Student: What chemical problem does this site pose for a binder?

Tutor: It asks for two things at once. Much of the surface is greasy, formed by a helix and the edge of a strand, so it wants snug nonpolar side chains. That strand edge also has backbone groups looking for hydrogen-bond partners, and charged and polar residues sit around the rim. The target is LSm5, an Sm-like protein from flowering plants, one of a family that assembles into RNA-binding rings.

Student: The binder is a 90-residue minibinder. These are the two sequences I have.
Target, LSm5: MAANNPSQLLPSELIDRCIGSKIWVIMKGDKELVGTLRGFDVYVNMVLEDVTEYEITAEGRRITKLDQILLNGNNIAILVPGGSPDPE
Starting binder: DRNVALVLFYNLDGGEREESVIRLENVNLKRLRRFIRLARRAFWPPDDDGDDDDDDEIDEEAFEELKEFLKGNPEALEVLEEFFEVIRRR

A model of the two together, with the target as the first chain:
């Protein structure tokens, strides 16, 4: 269950609560991903499943489906629990 | 509308990484998307074509818009300003 005092959540505690749930990942480049978080380490390398990748290209928006990926924590800019990109 | 807690990461020199939890209250997807768009512009501005300007320079105009976005949320604003100060000081 979520903590009684949400202002005391550490980054790792927030991410841990997302295990088994969808997470929206904003990368430093032009990519965003939504997938189910299966695990992460202290460097925030993450295993995601059932991933939808959104990329803005010169030819427009590209959407790619991936079964399972490992993300390098160094490429992550923003993590959003349960969120998903809106269509544009 | 819902309450959302998100994590911002910024890579520092020497392999360190600054992490910050921003808590947004009573936001819909549109407002969340706008916050994310402003944060990307502020902390990870896009490179200019053919320009070698400092890529890790924060866009202060976008940061001011972020602060205005958080004006009614002083806890989140304080955390964001702290995150900015850590990054700027390096």
């Amino acid at each position: 269950m979520a903590a009684n005092n949400p202002s005391q959540l550490l980054p790792s505690e927030l991410i841990d609560r997302c295990i088994g749930s969808k997470i929206w990942v904003i990368m430093k480049g032009d990519k965003e991903l939504v997938g189910t978080l299966r695990g992460f380490d202290v460097y925030v390398n993450m295993v995601l499943e059932d991933v939808t990748e959104y990329e803005i290209t010169a030819e427009g928006r590209r959407i790619t489906k991936l079964d399972q990926i490992l993300l390098n924590g160094n490429n992550i800019a923003i993590l959003v629990p349960g969120g998903s990109p809106d269509p544009e | 509308d819902r309450n959302v807690a998100l994590v911002l990461f910024y890579n520092l020199d020497g392999g360190e990484r600054e992490e910050s939890v921003i808590r947004l209250e009573n936001v819909n997807l549109k407002r969340l998307r706008r916050f994310i768009r402003l944060a990307r512009r502020a902390f990870w501005p896009p490179d200019d074509d053919g320009d070698d300007d400092d890529d890790d320079e924060i866009d202060e105009e976008a940061f001011e818009e972020l602060k205005e976005f958080l004006k009614g949320n002083p806890e989140a604003l304080e955390v964001l300003e702290e995150f900015f100060e850590v990054i700027r000081r390096r």

Tutor: Remember that every structure and verdict here is a model's computed opinion of the interface; nothing has been measured at the bench. The starting binder is our first incumbent, and each trial is compared with whichever design holds that place.

Student: The first trial is R17M, L29A, E57R and E78R together. Does it damage the interface?

Tutor: No, binding is predicted to hold at about the same level, and the incumbent stays. Binder Arg17, on the second strand, hydrogen-bonds to the backbone of target Tyr43 and Gly73 and rests on Val44. Met17 only grazes that area. Ala29, on the first helix, gains Pro85, while positions 57 and 78 touch nothing before or after. Perhaps the added nonpolar contact offsets the lost polar ones.

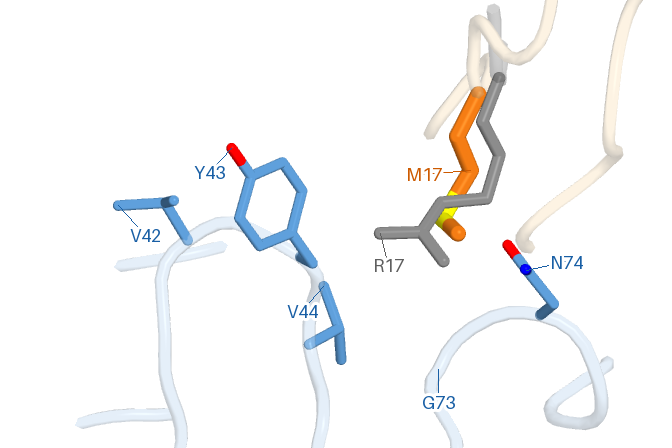
R17M, with the old side chain in gray, the new one in orange and target residues Tyr43, Val44 and Gly73 among those in blue. Only one of the repeated predictions is pictured each time, with dashes for its possible hydrogen bonds; a bond that most other predictions lack is treated as absent in the text.

Student: Next, L8Y+R17M+E19W+E75Y. What is the impact on binding strength?

Tutor: Predicted binding strength decreases, by a large margin, so the incumbent stays. Leu8, on the first strand, sits against Ile78. Tyr8 moves to Leu14, Leu79 and Pro81, and Trp19 covers Pro11, Ile15, Val44 and Leu79, where Glu19 made only light contact. Met17 again loses the arginine's hydrogen bonds, and Tyr75 adds little. The whole binder shifts, and Ala5, Leu6 and Val7 each lose a contact. The bulky aromatics may not fit the original docking, though four swaps at once can't say which is to blame.

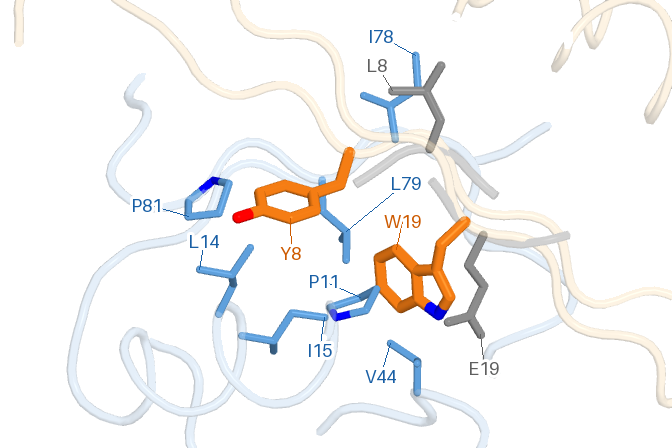
L8Y and E19W beside target residues Pro11, Ile15, Ile78 and Leu79.

Student: Would we do better to replace the incumbent with L8I+R23W+R33Y+W44Y?

Tutor: No, the model expects a setback, a plain one. Ile8 still meets Ile78, and Trp23 still covers Pro6. Arg33, on the first helix, stacks on Trp24 and forms a salt bridge with Glu32; Tyr33 keeps Trp24 and adds Pro85 but has no charge to offer the glutamate. Tyr44, in a loop, trades Ile78 for Lys28. Losing the charge pairing is a plausible contributor, not a proven cause.

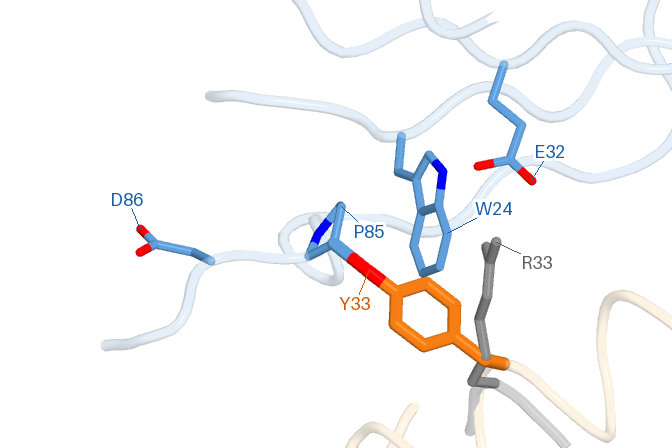
R33Y near target residues Trp24, Glu32 and Pro85.

Student: If we try N11P+R23F+R40K+F84Y, what should we anticipate?

Tutor: Essentially no change, by prediction, so the incumbent stays. Asn11 hydrogen-bonds to the backbone of Asn74, and Pro11 loses that contact entirely. Phe23 swaps Pro6 for Leu9. Lys40, on the first helix, keeps its packing on Ile26 and its hydrogen bonds to the backbone of Met27 and Gly29, but gives up the arginine's salt bridge with Glu32. Position 84 makes no contact either way. Lysine is also long and positively charged, which probably helps it stand in for arginine.

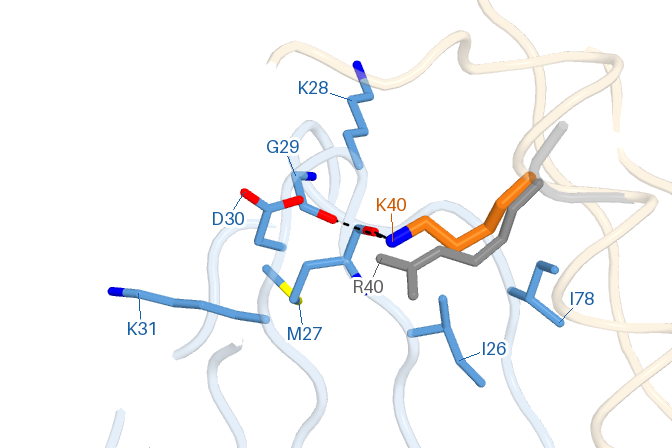
R40K near target residues Ile26, Met27, Gly29 and Lys31.

Student: Does L6Q+L8I+R23L+R33H harm the interface?

Tutor: Yes, binding is predicted to suffer, and the incumbent stays. Leu6 packs on Ile78 and Val80; Gln6 turns up against Leu14 instead. Ile8 now meets Leu14 and Leu79, Leu23 loses the target, and His33 keeps Trp24 but not the salt bridge. The pose shifts, and Val7 loses its backbone pairing with Leu79. Polar glutamine is probably a poor match for a greasy spot, but the shift blurs any single explanation.

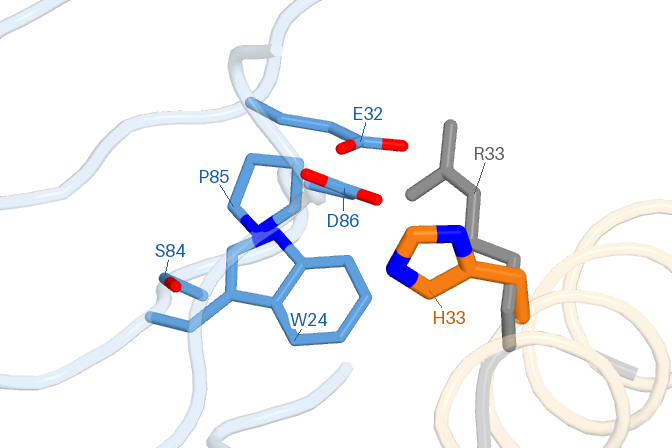
R33H near target residues Trp24, Glu32, Pro85 and Asp86.

Student: And A5L+V7H+F9W+L29I: what happens to binding strength?

Tutor: It decreases, in the model's view, and the incumbent stays. Oddly, the direct contacts look healthy. Leu5 still meets Leu14, His7 keeps Pro11 and the backbone bond to Leu79, Trp9 keeps all of Phe9's contacts and adds Ile15, and Ile29 gains Trp24. The losses lie elsewhere: Arg17 no longer bonds to Gly73, and Val21 leaves Pro11. The contacts don't clearly explain the drop.

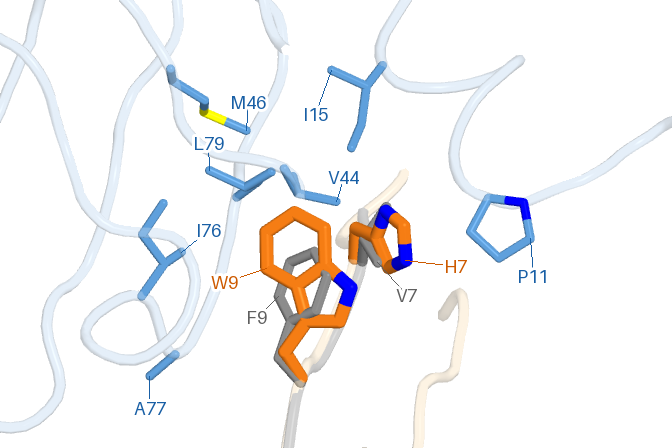
V7H and F9W against target residues Pro11, Ile15, Val44 and Leu79.

Student: Would R2Y+F9Y+E19K+A39V be an improvement on the incumbent?

Tutor: No, it's a predicted setback, and a large one. Phe9 packs on Val44, Ile76 and Leu79. Tyr9 abandons them for Gly73 and Asn74, with a hydrogen bond to the backbone of Tyr43. The other three gain contacts: Tyr2 with Val80 and Gly83, Lys19 with Pro11 and the backbone of Val42, Val39 with Ile78. Yet the first strand pairs differently with the target, and the pose moves. Tyrosine's polar hydroxyl may suit that greasy pocket poorly.

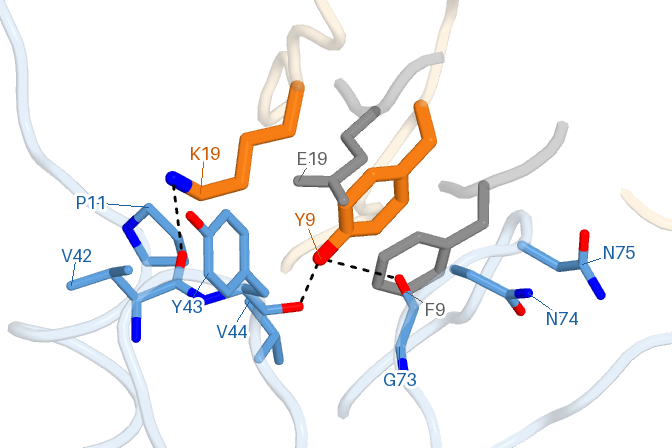
F9Y and E19K, with the old binder laid onto the new pose, near target residues Val42, Tyr43, Gly73 and Asn74.

Student: What would you anticipate from L6S+V7W+N11K+W44F?

Tutor: A decline, and the model makes it a steep one; the incumbent stays. Ser6 only brushes Leu79 and Val80, where Leu6 packed firmly. Trp7 gains Ile15, Val44 and Leu79 while keeping Pro11 and its backbone bond. Lys11 loses Asn11's hydrogen bond, and Phe44 trades Ile78 for Lys28. Small, polar serine likely leaves greasy surface uncovered, and Trp7's extra contacts don't rescue the set.

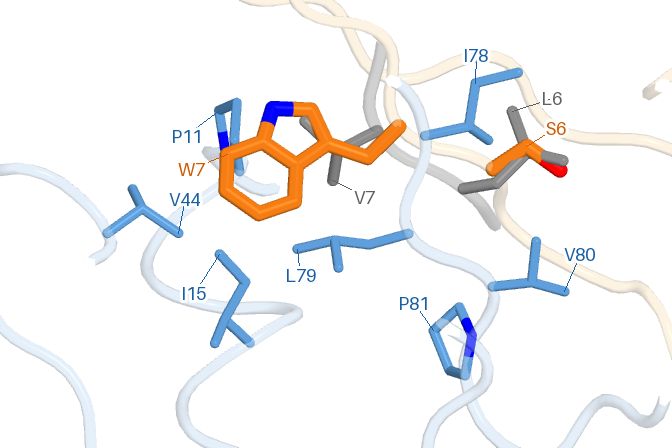
L6S and V7W near target residues Pro11, Ile15, Ile78 and Val80.

Student: Can you tell me whether L8I+R17Y+R23Y+R33E damages the interface?

Tutor: Yes, binding is expected to suffer, and the incumbent stays. Ile8 holds Ile78, but the three former arginines all fade to light contact: Tyr17 loses the hydrogen bonds to Tyr43 and Gly73, Tyr23 loses Pro6, and Glu33 loses both Trp24 and the salt bridge. Glu33 now carries the same negative charge as target Glu32, so repulsion is a reasonable suspicion.

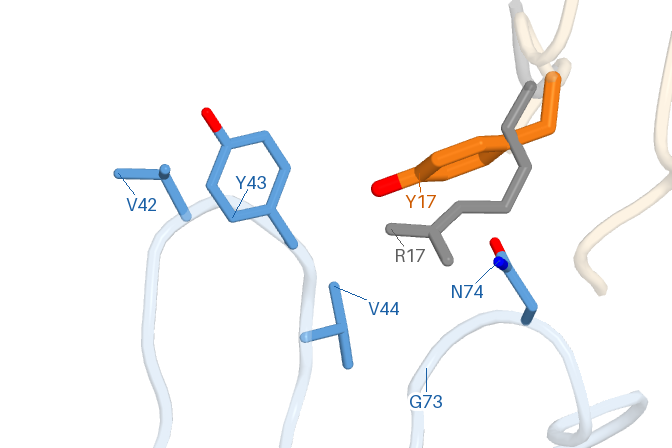
R17Y near target residues Tyr43, Val44 and Gly73.

Student: What about R2A+L6I+L8F+R17Q?

Tutor: Predicted binding strength decreases sharply, so the incumbent stays. Ile6 keeps Val80 but drops Ile78, while Phe8 still packs on Ile78. Gln17 only skims Lys28, Gly73 and Asn74, and Asn11 loses its hydrogen bond too. Position 2 touches nothing. Glutamine is polar but shorter than arginine and uncharged, which may be why it doesn't keep those bonds. The size of the fall still seems larger than these contacts account for.

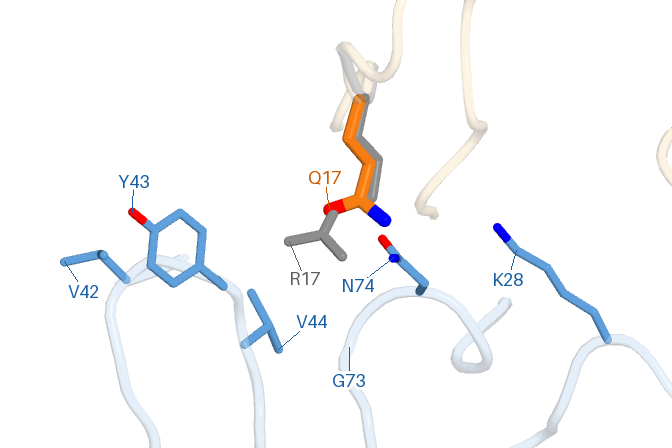
R17Q near target residues Tyr43, Val44, Gly73 and Asn74.

Student: Would A5V+F9L+L32K+I36G be worth swapping in?

Tutor: No, it's a predicted setback, again large. Ile36, on the first helix, packs on Trp24, Ile26 and Ile78; Gly36 has no side chain and barely reaches the last two. Val5 loses its firm hold on Leu14. Leu9 keeps every contact Phe9 had, and Lys32 keeps Trp24 and adds Val80. The hole at position 36 is the likeliest weakness, though the trial doesn't isolate it.

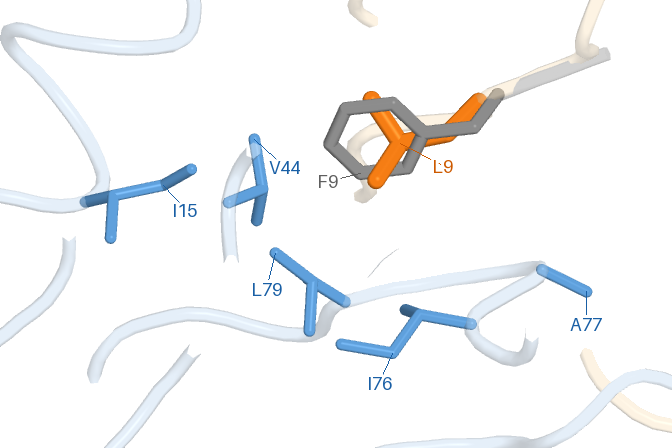
F9L near target residues Val44, Ile76, Ala77 and Leu79.

Student: If we try V7I+R17K+R23S+L29A, what then?

Tutor: An improvement, the model predicts, so this becomes the incumbent and all four swaps carry forward. Ile7 keeps Pro11, Leu14 and the backbone bond to Leu79, and adds Ile15. Lys17 keeps a hydrogen bond to the backbone of Tyr43 but loses Gly73 and Val44. Ser23 gives up Pro6 for a hydrogen bond with Ser7, and Ala29 reaches Pro85. Isoleucine's slightly larger greasy side chain probably helps, but the credit belongs to the group.

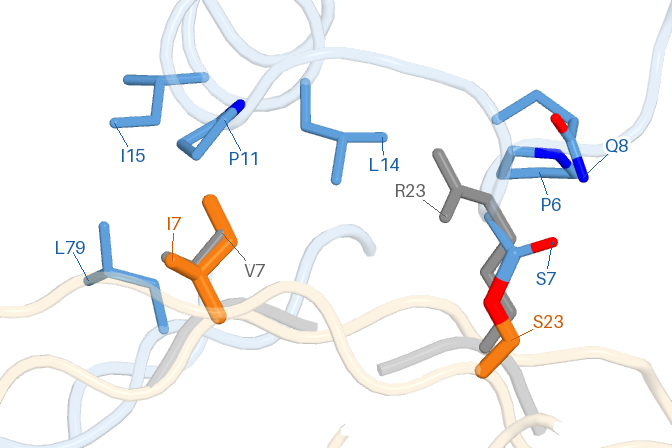
V7I and R23S near target residues Ser7, Pro11, Leu14 and Ile15.

Student: On that new incumbent, does R2W+I7V+R33L+R40A do harm?

Tutor: Yes, binding is predicted to suffer badly, and the incumbent stays. Val7 loses Pro11 and Ile15. Leu33 keeps Trp24 but loses salt bridges with Glu32 and Asp86. Ala40 loses Ile26, the hydrogen bonds to the backbone of Gly29 and Lys31, and its own salt bridge with Glu32. Trp2 makes no contact. Removing two positive charges beside acidic residues probably costs something.

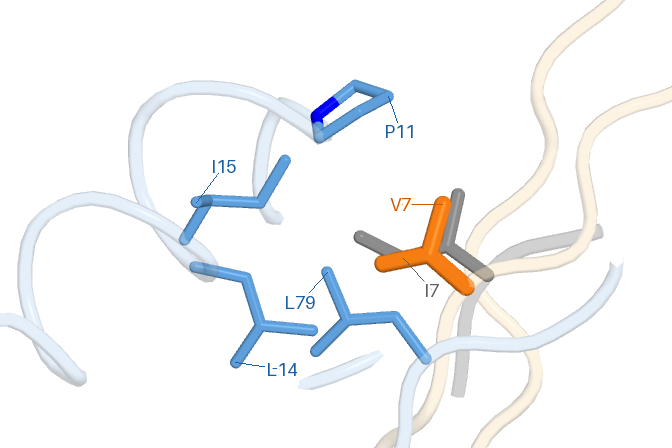
I7V near target residues Pro11, Leu14, Ile15 and Leu79.

Student: And the impact of L8Y+N11S+R33A+I36Y?

Tutor: Predicted binding strength decreases, by a large margin, and the incumbent stays. Here the model can't settle on a believable placement for the binder, so there are no new contacts to interpret. What we know is what was at stake: Leu8 on Ile78, Asn11's bond to Asn74, Arg33's stacking and salt bridges, and Ile36 on Trp24, Ile26 and Ile78. Which loss matters most can't be read from this.

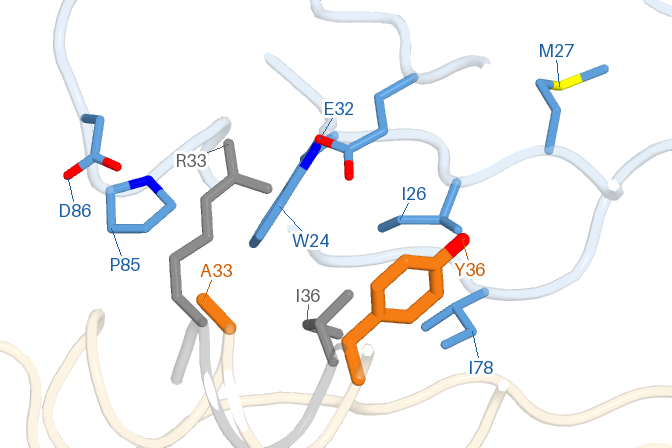
R33A and I36Y, with the variant laid onto the earlier design's pose, near target residues Trp24, Ile26, Glu32 and Ile78.

Student: Would A5I+S20A+E25K+R40K improve on the incumbent?

Tutor: Yes, it's a predicted improvement, and it becomes the incumbent with all four swaps. Ala5 made only light contact; Ile5 packs on Pro6 and Leu14. Lys40 keeps Ile26 and Gly29 and picks up the backbone of Met27, losing Lys31 and the salt bridge with Glu32. Positions 20 and 25 touch nothing. The larger greasy side chain at position 5 is a sensible candidate for the gain, but it isn't tested alone.

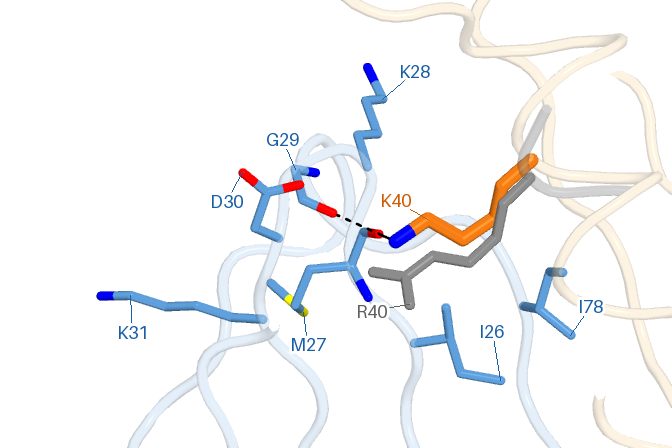
R40K near target residues Ile26, Met27, Gly29 and Lys31.

Student: What outcome do you anticipate for I7V+N11A+S23V+R33L?

Tutor: A decline, by prediction, so the incumbent stays. Val7 keeps Pro11 and Leu14 but loses Ile15. Ala11 loses the hydrogen bond to Asn74. Val23 gains firm contact with Pro6 and Ser7. In this incumbent Arg33 packs on Trp24 and hydrogen-bonds to Ser84, though it lies near the like-charged Arg61; Leu33 keeps Trp24, adds Pro85 and loses the bond. The lost polar contacts may outweigh the greasy gains.

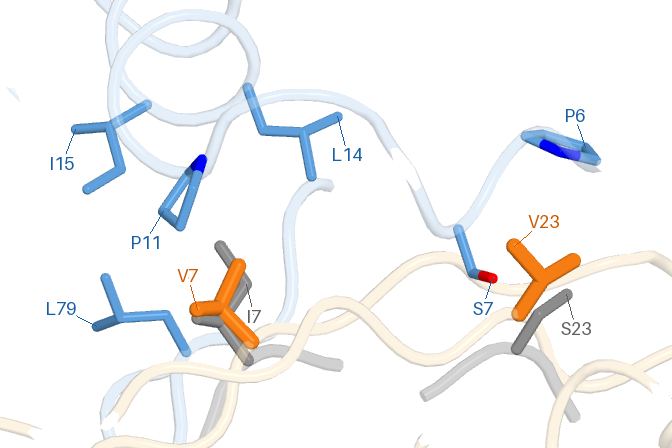
I7V and S23V near target residues Pro6, Ser7, Pro11 and Ile15.

Student: Does I5F+I7W+A29V+K40Y damage the interface?

Tutor: Yes, binding likely suffers, according to the model, and the incumbent stays. Phe5 loses Pro6 and Leu14 and only brushes Val80 and Pro81. Trp7 keeps all of Ile7's contacts and adds Leu79 and Pro81. Val29 trades Pro85 for Pro87, and Tyr40 keeps Ile26 and Gly29 but loses Met27. Bulk at position 5 may simply be too much, since more contact at position 7 doesn't save the set.

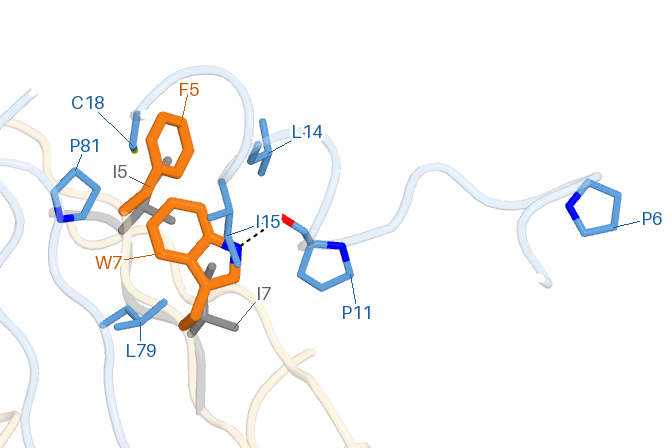
I5F and I7W near target residues Pro6, Pro11, Leu14 and Leu79.

Student: So which design ends up best?

Tutor: The incumbent from the A5I+S20A+E25K+R40K trial, which also carries V7I, R17K, R23S and L29A. It is predicted to bind better than the starting design, with a confidently modelled interface.
Final binder: DRNVILILFYNLDGGEKEEAVISLKNVNAKRLRRFIRLAKRAFWPPDDDGDDDDDDEIDEEAFEELKEFLKGNPEALEVLEEFFEVIRRR

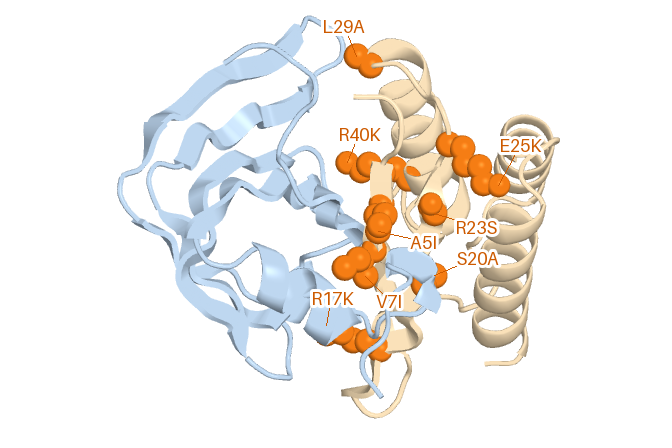
The whole final complex, with the target in pale blue, the binder in pale orange and the side chains that differ from the start as orange spheres.

Student: What does this target want from a binder, then?

Tutor: The predictions favor a greasy first strand of fitted, moderate size. Positions 5 and 7 do best as isoleucine, against Pro6, Pro11, Leu14 and Ile15; valine, tryptophan and other replacements there appear only in losing trials. Leucine at 6 and 8 and phenylalanine at 9 cover Val44 and the strand from Ile76 to Val80, and no trial that changes them holds its ground. On the helix, Leu32 and Ile36 cover Trp24, with Ile36 also reaching Ile26.

Student: And the polar positions?

Tutor: Keep arginine at 33, beside Trp24: every substitute tried falls within a losing trial. At 40, a long positive side chain seems to be enough, as lysine holds up without the salt bridge to Glu32, while alanine and tyrosine sit in losing sets. Lysine at 17 belongs to the best design, though methionine once held level. Asn11's hydrogen bond looks helpful but not essential, since N11P did no predicted harm in its set. Position 23 tolerates serine and, once, phenylalanine.

Student: What should I avoid?

Tutor: Polar side chains at 6, oversized aromatics at 5, 7 and 8, and anything that empties position 36. Don't simply chase more contacts, either, because tryptophan at 7 gains them and its trials still lose. Hold all this with some doubt: the swaps came in fours, so these are patterns across groups, not verdicts on single residues.